Mutating a minibinder against sarcosine oxidase subunit gamma

The target was the gamma subunit of sarcosine oxidase from Sphingomonadales, or possibly one domain of it.

Target sequence: MCDVPAETAPASSLPRSRPLDGEAPRRIGAWQLAPRPHQRIRLARSRDPLAIPGALYRGPGELLLLAHDAEIPAAAQLHDMSAAFCCVDLTGPDPLAAIGLGNLEPLAPGDSLTTRLADIRVTLCGTSDGLLLITESHSADWLWNWLLARLAVA

Starting binder, 69 residues: MELSEMEGVSGVKVMPFPTRVILPFYFDGDEYSLRLNFDPEKVSQEEVIERIEKKGRRLAAILQEEAAQ

The predicted pose of the binder on its target:
Amino acid sequence: MCDVPAETAPASSLPRSRPLDGEAPRRIGAWQLAPRPHQRIRLARSRDPLAIPGALYRGPGELLLLAHDAEIPAAAQLHDMSAAFCCVDLTGPDPLAAIGLGNLEPLAPGDSLTTRLADIRVTLCGTSDGLLLITESHSADWLWNWLLARLAVA
Amino acid sequence: MELSEMEGVSGVKVMPFPTRVILPFYFDGDEYSLRLNFDPEKVSQEEVIERIEKKGRRLAAILQEEAAQ
């Protein structure tokens, strides 16, 4: 176990608003929608397909890593993308149906689906009590409001 | 009907691994994908491929319905 190295403050680490800053969890009927602040996300890029435990498929040669303890193949290029993505937790029953995907069987914990919701690219991952939704930060406010509206009529 | 034969769908590729299967495809130029994990001691990879392809067809059907509106 190596010590955590002294952290260098890149220019982008200056204080600034995060997407969904100030948003509290919202309860809509049987569901709760909550920002997941401070989720570490790394992007693993590679020319060849990679098999990294727990990684989420985002696209050709692109995997999202939410956990830090997986062994990463040397061929993979890692990018800390925590600021570029936002995460939202949807807790409640039948969460795919709640967001318009009720014809799909449930996502078991750890299974995932990358799709478009409200014309926004979103990665959905099954959790023990619902879904984790991951989108690019510039789309996060739009997705949040779309989800609130969708759940209100579910 | 196979996922690759559905209108609007292209680029279907089944990507099998020892404990998961990934199924990317394109619909009307946008990429979609599914990933299912499995325990090979409990279910065969072939069965998981059938499950993910079925889920892919259902997703494509949703996308077709939305595009028709």

The site comprised target strand residues L56–G59, G110–R116 and R121, with loops around A51 and L104. The binder's third strand paired with the backbone of target S112 and T114, its first two strands lay against target A51 and Y57, and its helix met the target's L101–E105 loop. All structures and changes in binding came from computation, with nothing measured. Each round mutated the best design so far, called the template.

Round 1. L59Y/I62T changed two helix residues: L59 rested on target L104, and I62 on target L101, N103 and L104. The variant scored far below the template and could not be placed reliably. A bulky ring and a small polar residue may have fitted this largely hydrophobic patch poorly, though their effects were not separated.

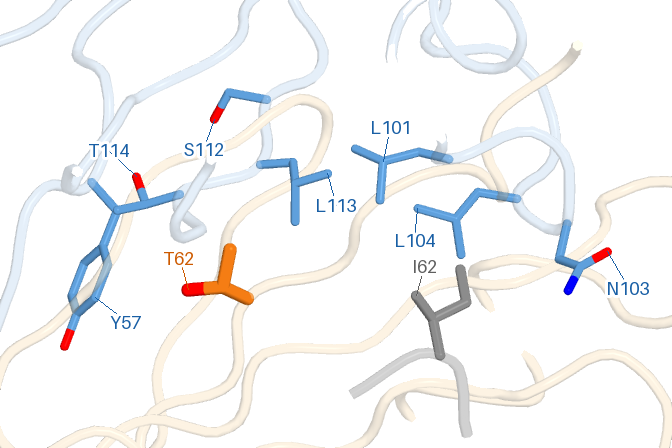
I62T overlaid on the template's pose, with the old side chain gray, the new one orange, and target residues including L101, N103 and L104 blue. Throughout, dashed lines are the polar contacts of just the one model drawn; the discussion ignores those that don't recur across predictions.

Round 2. K55E/R58Q replaced a lysine hydrogen-bonded to the backbone of target E105 and an arginine that grazed target N103–E105. Predicted binding was much weaker. E55 still lay against target E105 but made no hydrogen bond; losing the donor and bringing two acids together probably both hurt.

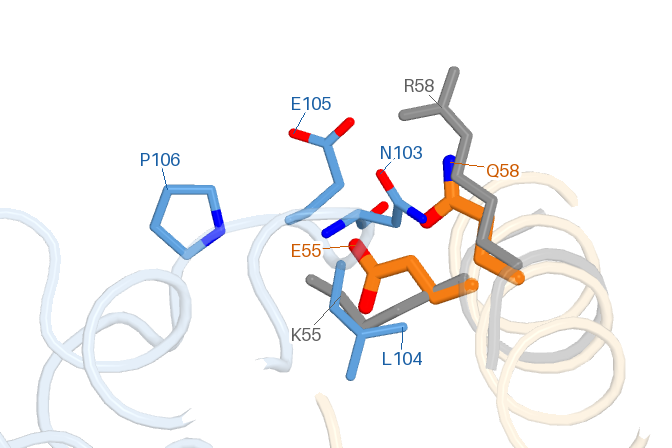
K55E/R58Q beside target N103, L104, E105 and P106.

Round 3. M15L/Y32T altered M15, which touched target Y57, and Y32, which lay across target T115 and R116. This was a far poorer predicted binder, with no dependable pose. Threonine may have covered too little of the target strand, but M15L could also have contributed.

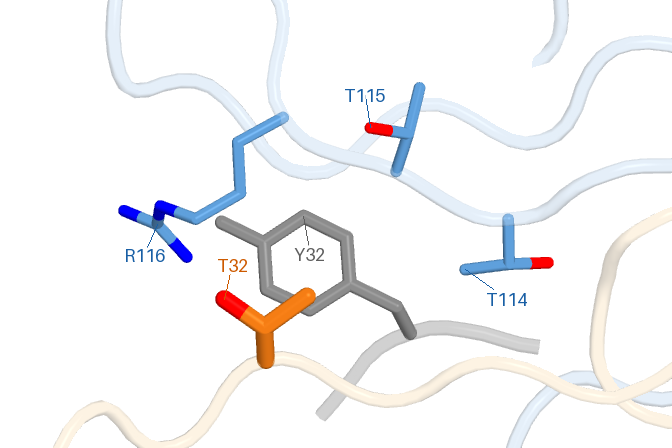
Y32T overlaid on the template's pose near target T114, T115 and R116.

Round 4. D30L/R58D removed an aspartate that formed a salt bridge with target R116 but sat near target D119, along with the arginine skimming target N103–E105. The pair scored above the template and was carried forward. L30 packed against target R116, while D58 brushed target N103 and L104. Relief of repulsion from target D119 may have outweighed the lost salt bridge, although neither mutation was tested alone.

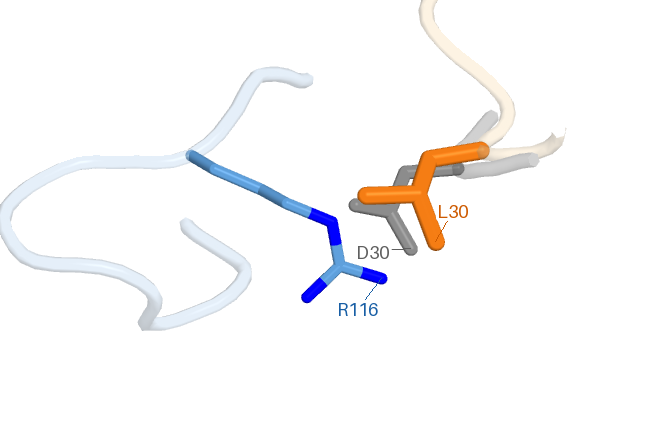
D30L next to target R116.

Round 5. E31L replaced a third-strand glutamate in light contact with target Y57, G59, P60 and R121. The variant was predicted to bind far more weakly, and its placement was uncertain. The sparse contacts did not explain so large a drop, though attraction to target R121 may have mattered.

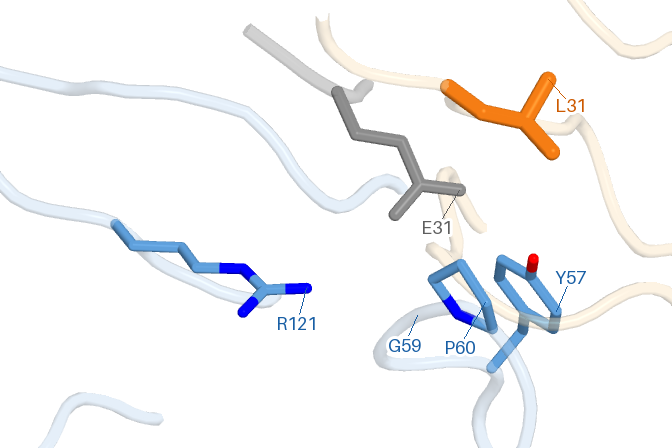
E31L overlaid on the template's pose near target Y57, P60 and R121.

Round 6. G56A/I62L changed a helix glycine with no lasting target contact and the isoleucine seated on target L101, N103 and L104. It scored below the template. A56 made no steady contact either, and L62 only skimmed target G100, L101 and N103. New contacts elsewhere, including binder R20 with target I52, apparently did not offset looser packing or crowding from the added methyl.

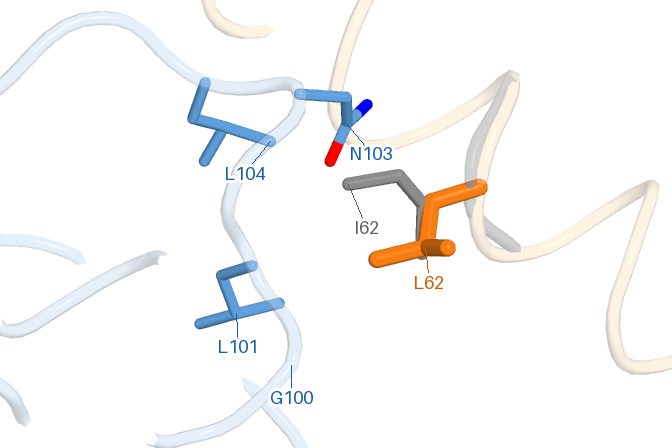
I62L beside target G100, L101, N103 and L104.

Round 7. R20S shortened a second-strand arginine that hydrogen-bonded to the backbone of target L50 and leaned on target A51. The result was a better predicted binder and became the template. S20 had no persistent target contact, so contacts did not explain the gain. Holding a long, charged side chain there may have cost more than it returned.

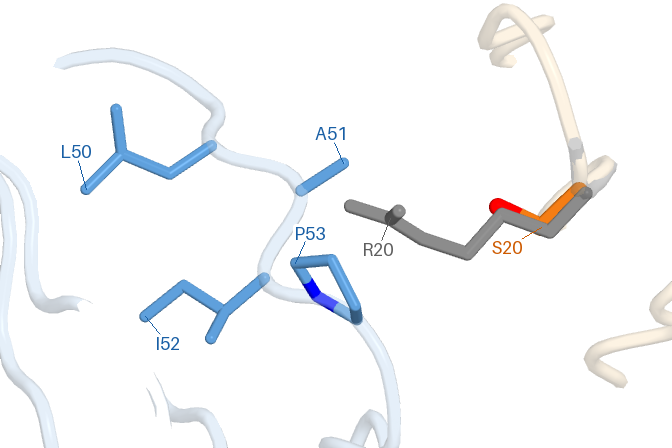
R20S beside target L50, A51, I52 and P53.

Round 8. L59D/I62M mutated the leucine on target L104 and the isoleucine on target L101, N103 and L104. The variant scored far below the template, without a reliable pose. Burying aspartate against a hydrophobic residue was a likely penalty, with methionine's share unknown.

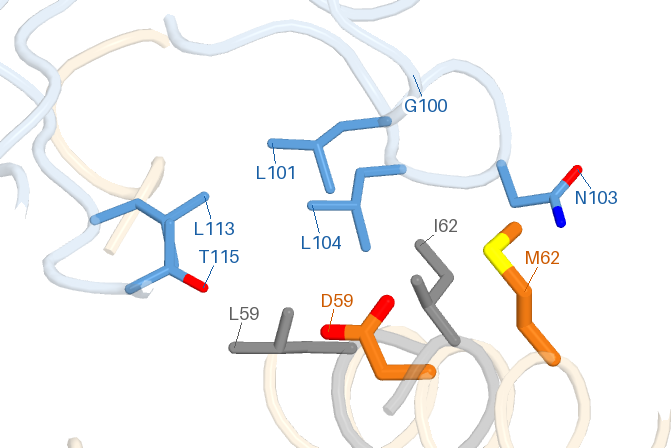
L59D/I62M overlaid on the template's pose near target L101, L104 and L113.

Round 9. K55S replaced the helix lysine, which then hydrogen-bonded to the backbone of target E105 and P106. Predicted binding became far weaker, and no trustworthy complex emerged. Serine was probably too short to reach those carbonyls. Together with round 2, this suggested a need for a long, positively charged donor.

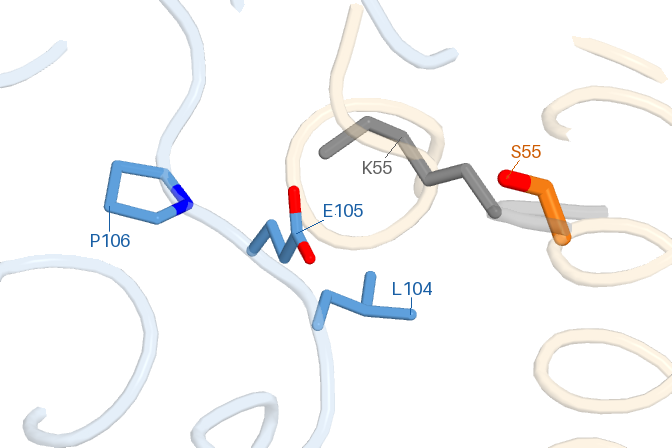
K55S overlaid on the template's pose near target L104, E105 and P106.

Round 10. L30W/E31W exchanged the leucine on target R116 and the glutamate then salt-bridged to target R121. This was a poorer predicted binder. W30 spread over target R116, I120 and R121, W31 met target P60, and binder S33 gained a hydrogen bond to the backbone of target Y57. These additions apparently did not repay the lost salt bridges, from binder E31 to target R121 and binder K54 to target E105.

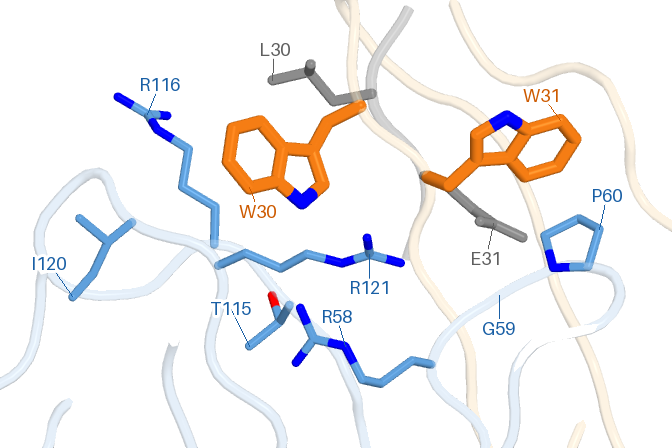
L30W/E31W among target P60, R116, I120 and R121.

Round 11. F17L/L30M changed the first-strand phenylalanine covering target P49, L50 and A51, and the leucine against target R116. It scored far below the template and could not be positioned with confidence. The target loop may have needed the ring's broad face, but L30M was not excluded as a cause.

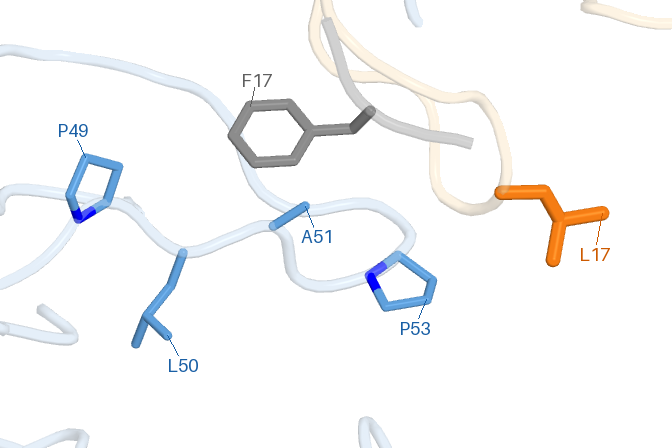
F17L overlaid on the template's pose near target P49, L50 and A51.

Round 12. L34I/R35Q altered the pairing strand. L34 touched target L113, while R35 paired with target S112 and hydrogen-bonded to the backbone of target A55 and G110. The variant was predicted to bind more tightly and became the template. I34 made only light contact; Q35 kept the pairing and bonded to the backbone of target A55 and Y57. Binder E31 also gained hydrogen bonds to target Y57 and R116. An amide, able to donate and accept, may have suited the exposed backbone, or isoleucine may have steadied the strand.

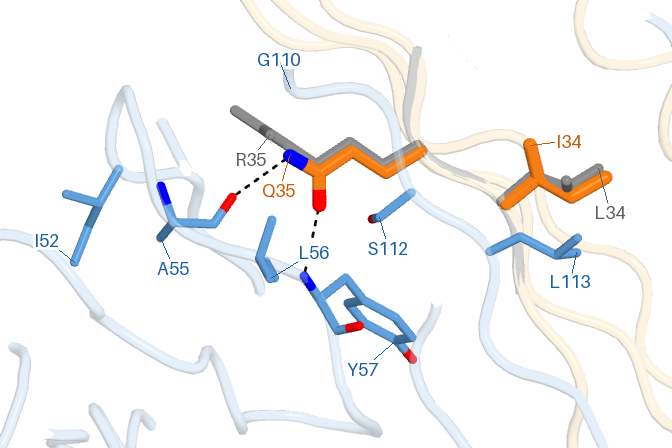
L34I/R35Q near target A55, Y57, S112 and L113.

Round 13. E31K reversed the charge of a residue that now hydrogen-bonded to target Y57 and R116, touched target P60 and formed a salt bridge with target R121. It gave a far poorer predicted binder with no settled pose. The target's two arginines probably repelled the lysine.

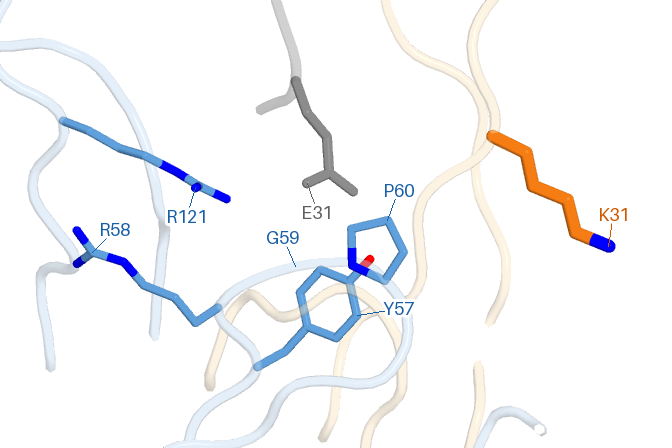
E31K overlaid on the template's pose near target Y57, P60 and R121.

Round 14. E31L/S33W replaced that same glutamate and a serine that lay against target Y57 while pairing with the backbone of target T114. The variant scored far below the template, and its pose was unresolved. E31L alone had been very costly in round 5, so little could be inferred about tryptophan.

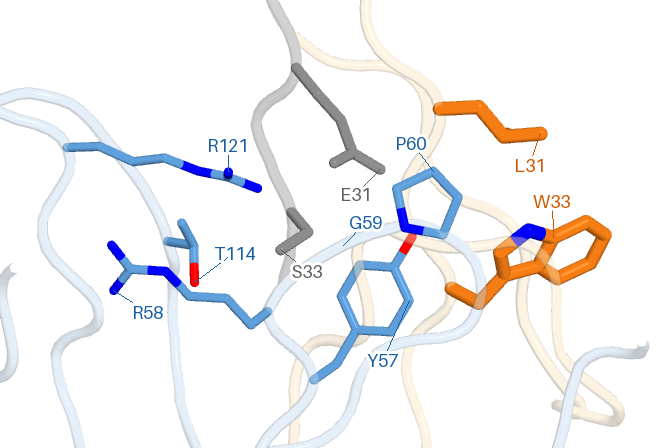
E31L/S33W overlaid on the template's pose near target Y57, T114 and R121.

Round 15. E31K/K55T changed the binder's partners for target R121 and the target E105 backbone. Binding was predicted to be far weaker, with no credible placement. The charge reversal had sufficed for such a drop in round 13, and threonine's short reach may have added to it.

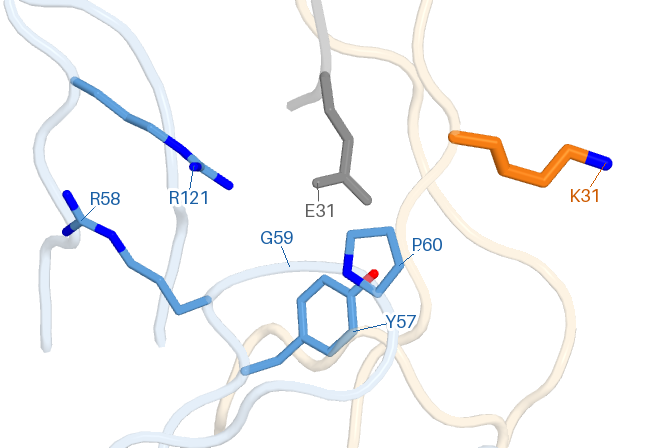
E31K superimposed on the template's pose beside target Y57, P60 and R121.

Round 16. E31D/I62Q shortened the acid facing target Y57, P60 and R121 and replaced the isoleucine on target L101, N103 and L104. It scored about level with the template, which was retained. D31 lost the target Y57 and P60 contacts but formed salt bridges with both target R116 and R121. Q62 only grazed the loop, while binder D58 gained contacts with target N103 and L104. Charge seemed more important than length at position 31, although opposing effects could have cancelled.

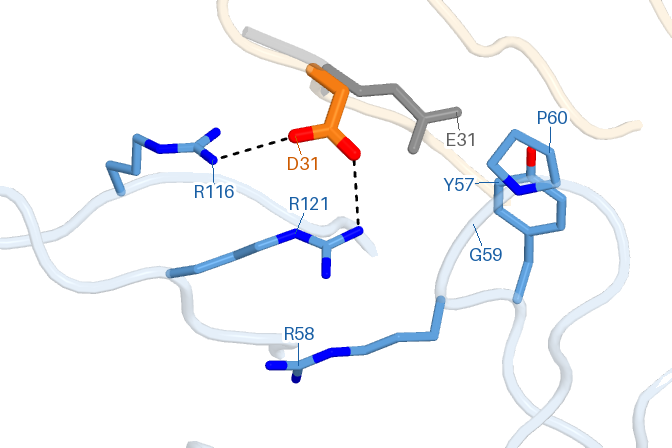
E31D among target Y57, P60, R116 and R121.

Round 17. K13V/L59I changed a loop lysine without steady target contact and a leucine by then only brushing target L104, L113 and T115. Predicted binding was essentially unchanged, and the template stayed. V13 likewise made no steady contact, while I59 packed against target L104 and L113. A hydrophobic residue of the same size seemed acceptable there.

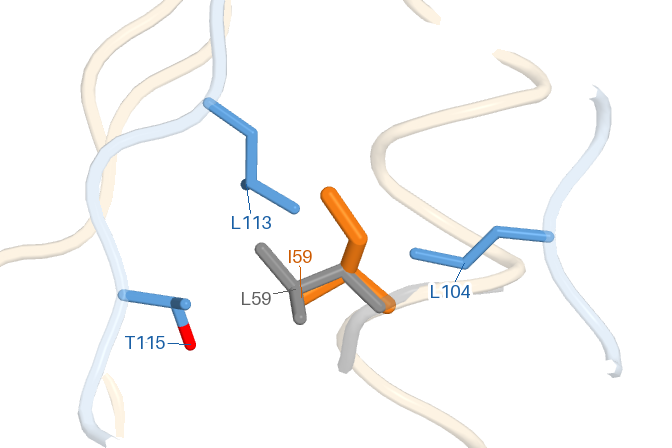
L59I beside target L104, L113 and T115.

The best design was the round 12 template, carrying R20S/D30L/L34I/R35Q/R58D. It scored far above the starting binder, with a confidently predicted interface.

Final sequence: MELSEMEGVSGVKVMPFPTSVILPFYFDGLEYSIQLNFDPEKVSQEEVIERIEKKGRDLAAILQEEAAQ

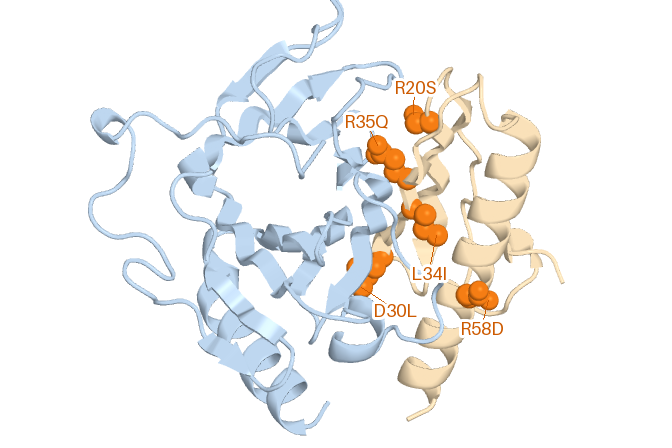
The final complex, with the target pale blue, the binder pale orange and side chains that differ from the start as orange spheres.

Overall, the predictions favored a binder strand paired through positions 33 and 35 with target T114 and S112. Single mutations gave the clearest preferences: an acid at 31 facing target R121, a long donor such as lysine at 55 reaching the target E105 backbone, and serine over arginine at 20. Leucine at 30 with aspartate at 58, and isoleucine at 34 with glutamine at 35, were favored as pairs.

Packing came from binder F17 on target P49–A51, I22 and P24 on target Y57, Y32 on target T115 and R116, and I62 on the loop around target L104. Paired mutations pointed, less firmly, to aromatic rings at 17 and 32 and a medium aliphatic residue at 59; no variant replacing I62 scored higher. The predictions disfavored hydrophobic or positive residues at 31, short or acidic ones at 55, and combinations that put tyrosine or aspartate at 59.